Recognition of a strand surface on MobI by a minibinder

A phenylalanine lay among the arginines and lysines on the strands of MobI, a protein from Alcaligenaceae, offering an aromatic ring in positively charged surroundings. This surface was the target of a helical minibinder of 71 residues.

Target sequence: MRDWEHLSRTNETSERDDVTSDELDSVGRTFVQNVRDLVEQELYVVATDARKAADIFWEINQEVRESGVAGEQGYFGTRVRVLNKSIAATWHKNRFVPGPGDKKKVFSTHLEKGLGPRYPTKTFKGARDWELEAIQVTEDRYSLLRQRSNALSKIRRALSEYERLLDKCYQE

Starting binder sequence: QKPFSELALRALEVASRLFDETDGAISFDAFYAAIQKEMDGKFTREQVEAIYRFFKGEDDDLSPLAEAADR

This is the structural model for those sequences.
Amino acid sequence: MRDWEHLSRTNETSERDDVTSDELDSVGRTFVQNVRDLVEQELYVVATDARKAADIFWEINQEVRESGVAGEQGYFGTRVRVLNKSIAATWHKNRFVPGPGDKKKVFSTHLEKGLGPRYPTKTFKGARDWELEAIQVTEDRYSLLRQRSNALSKIRRALSEYERLLDKCYQE
Amino acid sequence: QKPFSELALRALEVASRLFDETDGAISFDAFYAAIQKEMDGKFTREQVEAIYRFFKGEDDDLSPLAEAADR
């Protein structure tokens, strides 16, 4: 337990702290490392949760595909990656290109989200009715998870600034 | 509706990989340089731009690419 009452008293008394600057620096460095590790752990939690949301979308997509109903196959896909210590929960649209011998080839085009936490609804122009509903549910989850990932990045940046201040206090 | 040649399809495959590797953020200049390096400079700037706009979702028109296949 921290002795906050000790710290409430003035340092004008004859009482002195025996804790060295090296010990205070060491405690600060341990704090930085522990928080850095916890932020990394929480990012894995966020990314895992985003992947579960993507899996639910793909389960719905697969059910429609297996139903065999003509004209209901979806055009959109999603994936979750971790890039630059943040989640990338993204959408792509499948495009069909005719090849030799009437073969069709499928190419996925990446869709641009912009700066907000959600893809604009117009991004999904041409989605099937079922598909747009599934996308909206998935995006509701993604939006919050992207915001959590962004908050973790802010913590990481604040931690780096704190570490630079430890350098100035104890090692410069 | 003319089918694309194997060469054109290979360029589209390269483009798809480049967009995937960059999560769609690749600039045109970087894309142009990478495409022409992989394709030995066989495509005009107009053709590469058509591919780029296609993968950006800006335009569906790949007709400049189909015309090259006829030469």

The phenylalanine was the target's F107, and in the starting model the binder's L12, E13 and F55 rested against it. Elsewhere, the binder's N-terminal loop ran alongside target residues V97 to G99, while its acidic side chains met target R79, R81, R95 and K105. All structures and verdicts on binding here were computed, and none was checked by experiment. Each candidate was made from, and compared with, the best design so far, called the current lead.

(1) The first candidate carried L12I, in the binder's first helix, where leucine had packed against target V97 and F107. The replacement made for a worse predicted binder and was dropped. The model found no reliable placement for it. Isoleucine is as hydrophobic as leucine but branches closer to the backbone, which may have spoiled the fit or strained the helix.

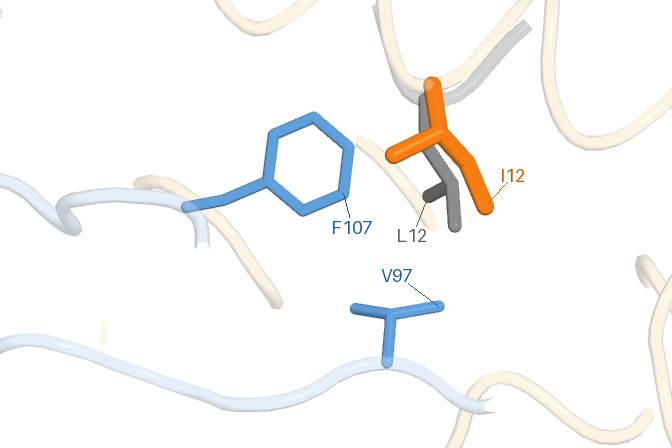
L12I beside target V97 and F107, with the old side chain in gray, the new one in orange and the target's residues in blue. The close-ups each come from a single predicted structure, whose polar contacts are dashed; some don't hold up in repeat predictions, and the text doesn't count them.

(2) E6F, F54T and F55I were introduced together. In the first helix, E6 had touched target P100; in the third, F54 had lain against target R95 and T109, and F55 against F107 and T109. This variant was predicted to bind worse and was set aside, its position on the target uncertain. Removing neighboring aromatic rings could have been costly, but no single replacement could be blamed.

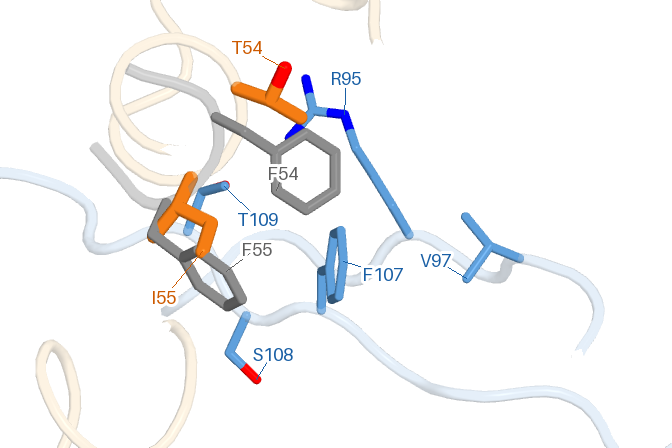
F55I and F54T with target R95, V97, F107, S108 and T109.

(3) The next candidate combined P3D, E13M and D20Q. The binder's P3 had rested on target G99, and E13 had formed a salt bridge with K105 while touching F107. D20 had paired with R79 and shared a hydrogen bond involving backbone with R81. The computed call was unfavorable, and the starting design stayed in the lead. No dependable arrangement emerged, so the effects of losing the proline and redistributing the charges could not be separated.

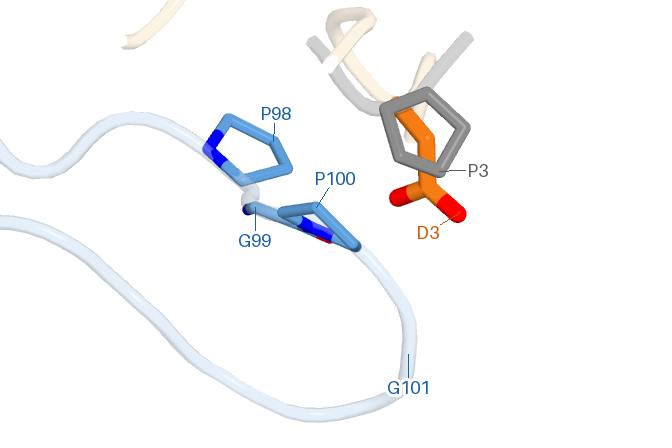
P3D beside target P98, G99, P100 and G101.

(4) F55Y added a hydroxyl to the third-helix ring that had packed on target F107 and T109. It was predicted to be detrimental to binding and was not kept. The complex could not be modelled with confidence. One inference was that this spot had little room for a polar group, which must give up water on burial and needs a hydrogen-bond partner in return.

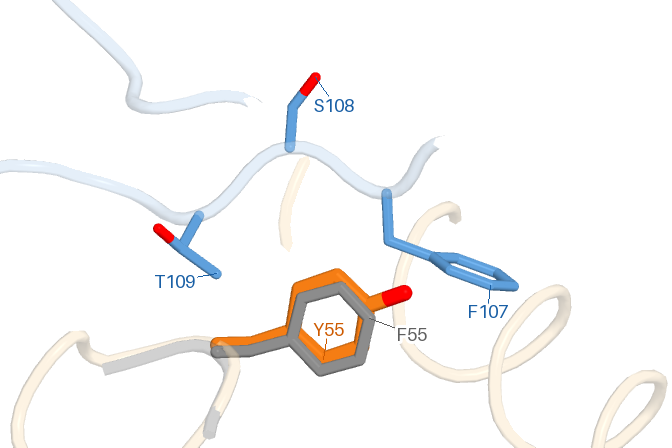
F55Y with target F107, S108 and T109.

(5) E13T put a short, neutral side chain in place of the binder glutamate that had reached target K105 and F107. Predicted binding was about as strong as in the current lead, which was retained. The salt bridge therefore appeared dispensable, although the variant's placement was too uncertain to show what threonine did instead.

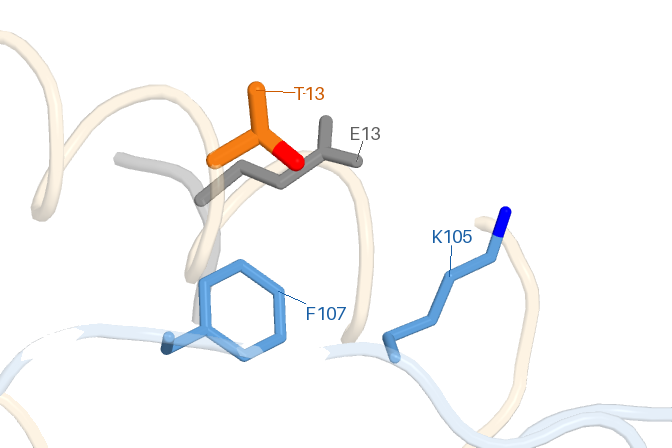
E13T near target K105 and F107.

(6) F54D exchanged the binder ring lying against target R95 and T109 for a small acid. It made for a worse binder in the prediction and was discarded. No clear binding geometry was obtained. Aspartate might in principle have paired with the arginine, but the result suggested that a broad nonpolar surface was worth more here than a complementary charge.

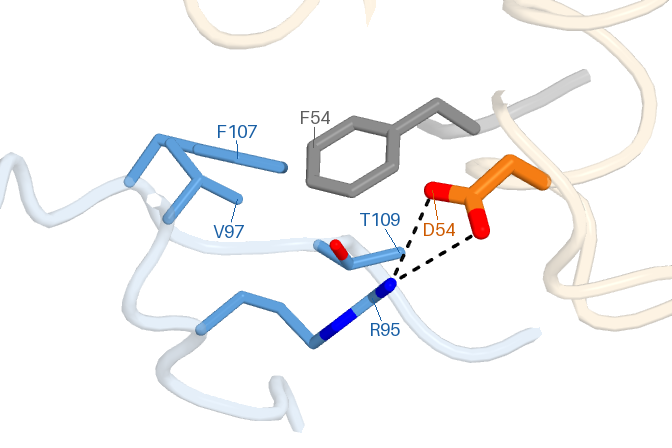
F54D with target R95, V97, F107 and T109.

(7) E6Q, F19K and F54L came as a set. The binder's E6 had contacted target P100, F19 in the same helix had only grazed H110, and F54 had covered R95 and T109. The variant was expected to bind worse and went no further. It had no well-defined position on the target. Added positive charge facing a basic surface and a smaller side chain at 54 were both plausible causes.

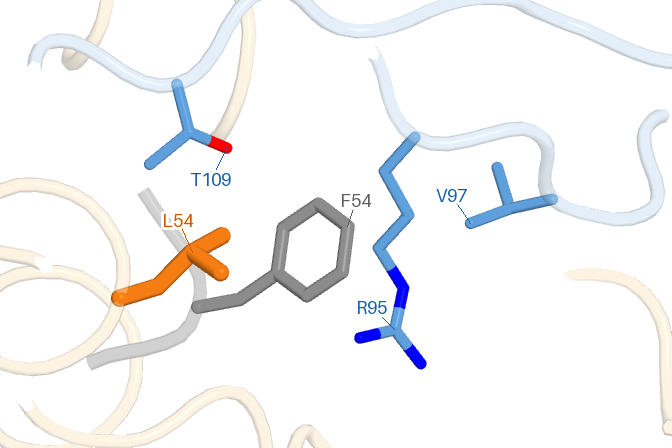
F54L with target R95, V97 and T109.

(8) E13D shortened the binder's acid beside target K105 and F107 by a methylene group. The computed call was neutral, and the lead did not change. Aspartate preserved the salt bridge with K105 but no longer packed on F107. Taken with the threonine result, this implied some latitude in both length and charge at position 13.

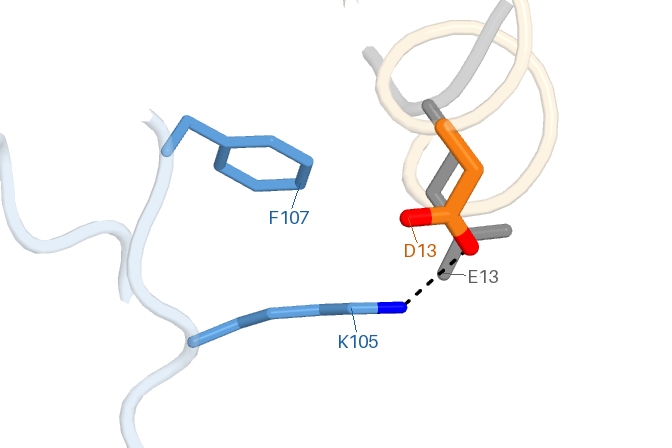
E13D near target K105 and F107.

(9) F55Q placed a flexible amide where the binder's ring had met target F107 and T109. Relative to the current lead it was predicted to be detrimental, and it was rejected. The model did not settle on a bound arrangement. Glutamine presumably could not reproduce the flat, nonpolar face that phenylalanine presented.

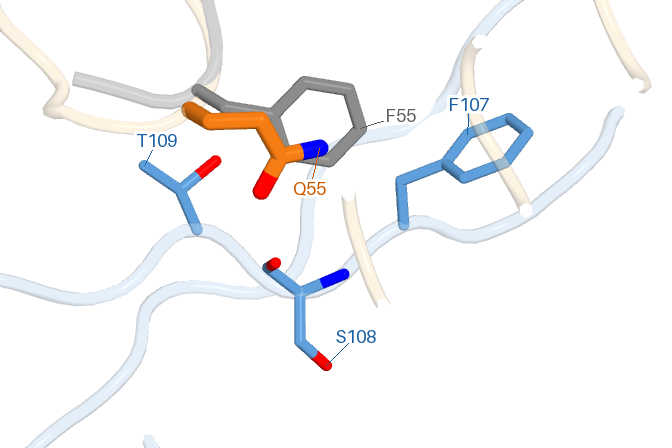
F55Q with target F107, S108 and T109.

(10) F19M altered a first-helix residue that had made only glancing contact with target H110. Modelled binding was about as strong as before, and the replacement was not adopted. Methionine made no persistent contact with the target, consistent with a peripheral position where the ring had contributed little.

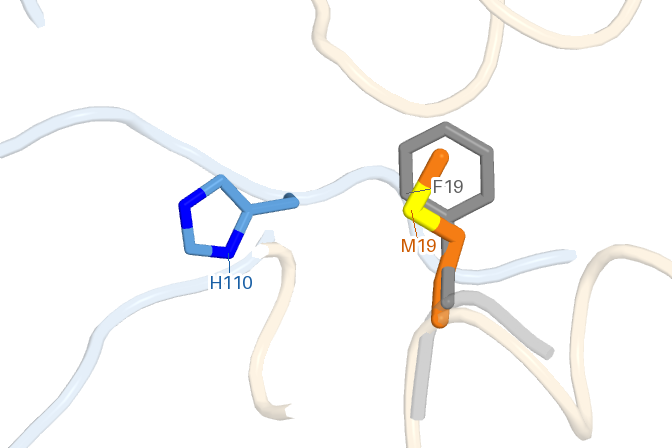
F19M near target H110.

(11) F55H offered a smaller, more polar ring in place of the binder phenylalanine against target F107 and T109. It made for a worse predicted binder, without a trustworthy placement, and was dropped. As tyrosine and histidine had both fallen short, aromaticity alone seemed insufficient. The position appeared to call for the size and nonpolar character of phenylalanine together.

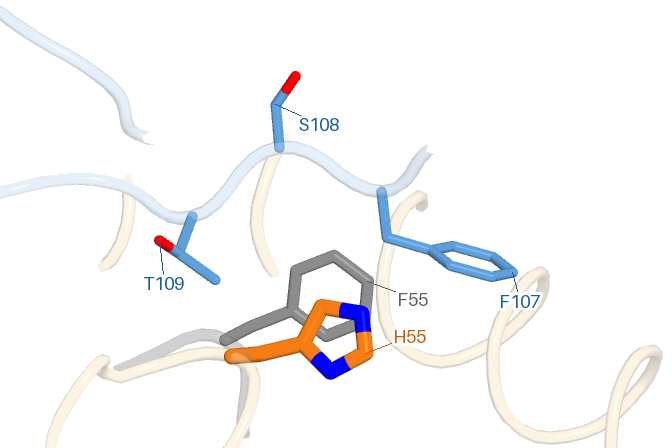
F55H with target F107, S108 and T109.

(12) S16E lengthened a first-helix side chain that had scarcely reached target F107 and S108. The variant was predicted to bind better and became the current lead. Glutamate packed against F107 and hydrogen-bonded to the backbone of S108. Its length probably allowed it to do both, with the methylene groups lying on the ring and the carboxylate accepting a bond from the strand.

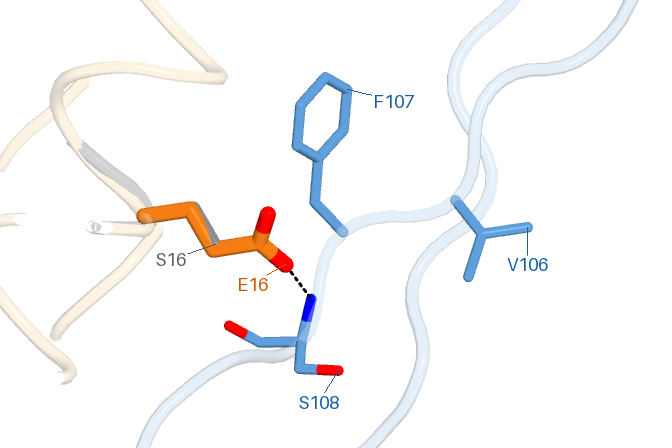
S16E with target V106, F107 and S108.

(13) Q1W put a large ring at the binder's N terminus, where glutamine had touched target P98. The predicted effect was neutral, so the S16E design remained the lead. Tryptophan also rested on P98, while the binder's L9 lost contact with P100. Extra bulk at a presumably mobile chain end seemed to bring no net gain.

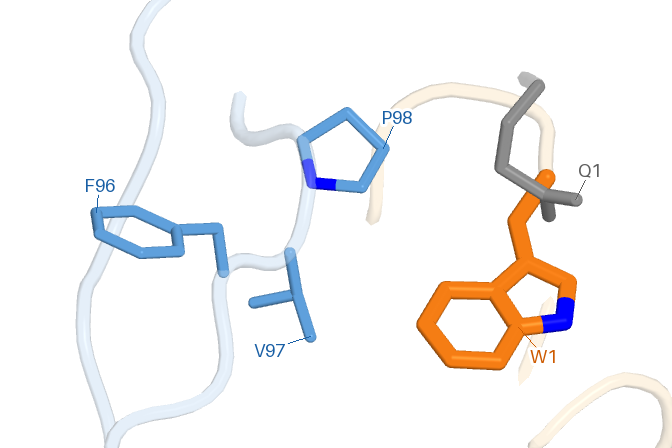
Q1W beside target F96, V97 and P98.

(14) F4V reduced a residue in the binder's N-terminal loop that had packed on target V97 and P98 and made a backbone-to-backbone hydrogen bond with P98. It was predicted to be beneficial and joined S16E in the current lead. Valine kept the hydrogen bond and the V97 contact but gave up packing on P98. Elsewhere, the binder's E6 gained a salt bridge with K103, and L12 and F54 packed on V97, though L9 lost P100. The smaller residue, whose branched shape suits an extended backbone, may have let its neighbors settle closer.

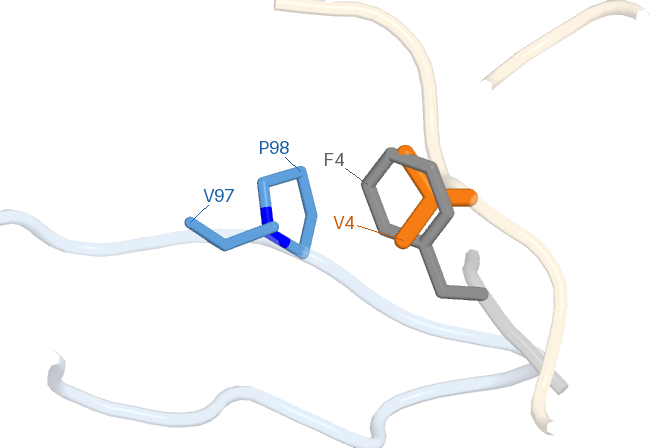
F4V beside target V97 and P98.

(15) E13V, F19Y and G24Q were combined. The binder's E13 had engaged target K105 and F107, while F19 and the loop residue G24 had just brushed H110. Predicted binding was far weaker than in the current lead, and all three were discarded. V13 packed on K105 and F107 without a salt bridge, Y19 held no steady contact, and Q24 lay on H110. The binder's L9 shifted from F107 to V97 and G99, F54 reached F107, and the D20–R79 and D23–R81 salt bridges disappeared. This suggested that the binder had shifted, although the responsible replacement could not be identified.

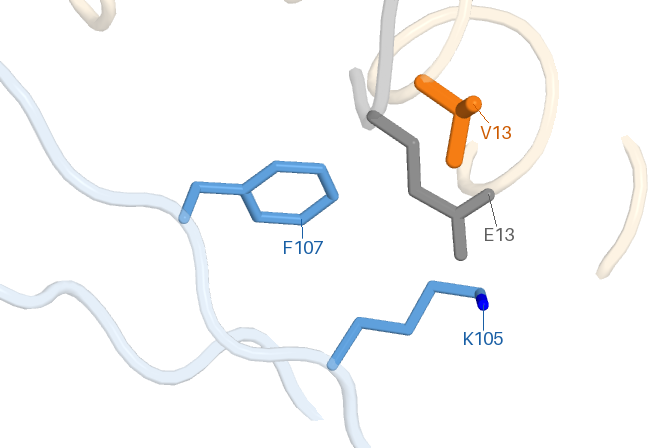
E13V near target K105 and F107.

(16) F54L was then tested alone, at a binder position now touching target R95, V97 and T109. It made for a worse computed binder and was not carried forward. Leucine still met R95 and T109 but lost V97. Hydrophobicity without the reach of the ring was apparently inadequate, in keeping with the earlier results at this position.

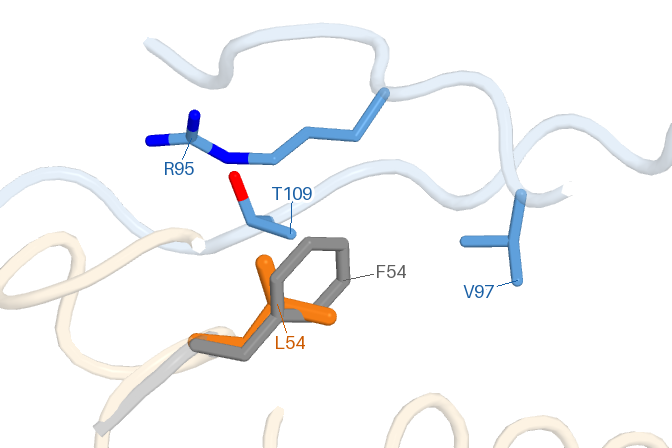
F54L with target R95, V97 and T109.

(17) D20F replaced the first-helix aspartate that had formed a salt bridge with target R79. The variant was predicted to bind better and became the current lead. Phenylalanine packed against R79 and R81, with a hydrogen bond involving backbone to R81, and the binder's P3 regained contact with G99. Arginine has a flat charged group and a long aliphatic stem, both good partners for a ring, and this packing probably outweighed an exposed ion pair.

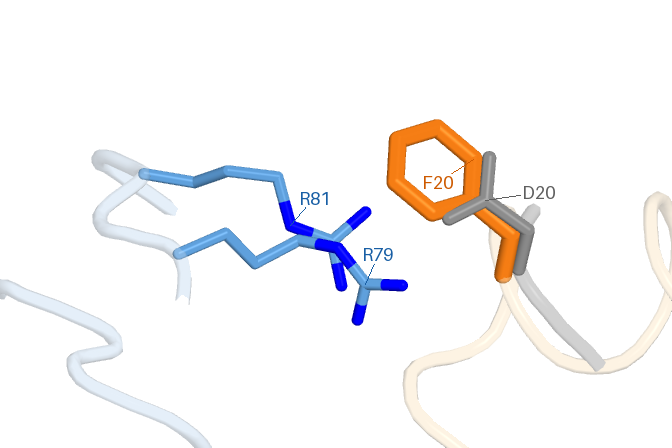
D20F with target R79 and R81.

(18) K2G, G24A and D60P changed three loop positions in the binder. K2 had lightly touched target P98, G24 had skimmed H110, and D60 had formed a salt bridge with R95. The computed call was favorable, and all three were kept. G2 stayed marginal, A24 packed on H110, and P60 made no lasting contact. The binder's D59 took over the salt bridge to R95, and F54 and E58 gained hydrogen bonds to that arginine involving backbone atoms, while L62 lost V97. Proline may have reshaped its loop to advantage, but the credit belonged to the set.

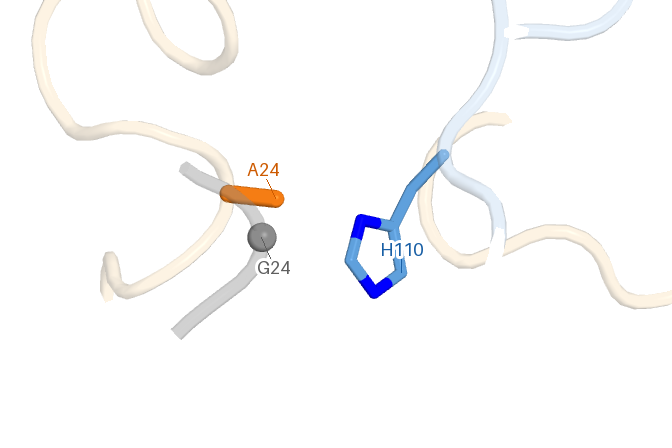
G24A beside target H110.

The best design overall carried K2G, F4V, S16E, D20F, G24A and D60P. It was predicted to bind far better than the starting design, and its interface was modelled with confidence.

Final binder sequence: QGPVSELALRALEVAERLFFETDAAISFDAFYAAIQKEMDGKFTREQVEAIYRFFKGEDPDLSPLAEAADR

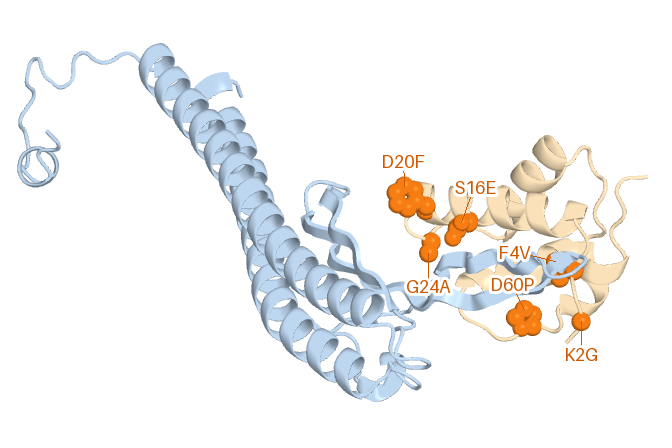
The final complex, with the target in pale blue, the binder in pale orange and the side chains that differ from the start as orange spheres.

The predictions favored a binder that covered target F107, V97 and T109 with closely fitted nonpolar side chains: leucine at binder position 12 and phenylalanine at 54 and 55. Around this center they favored a compact valine at 4, with its backbone bonded to target P98, a glutamate at 16 long enough to reach the backbone of S108, and an aromatic ring at 20 against R79 and R81. Binder acids at 6, 13, 23 and 59 met target K103, K105, R81 and R95 respectively, although position 13 showed some tolerance, as did positions 1 and 19. Alanine at 24 and proline at 60 were supported only in combination with glycine at 2. The changes to avoid, on these predictions, were isoleucine at 12, smaller or more polar residues at 54 and 55, and combinations that disturbed the contacts with R79 and R81.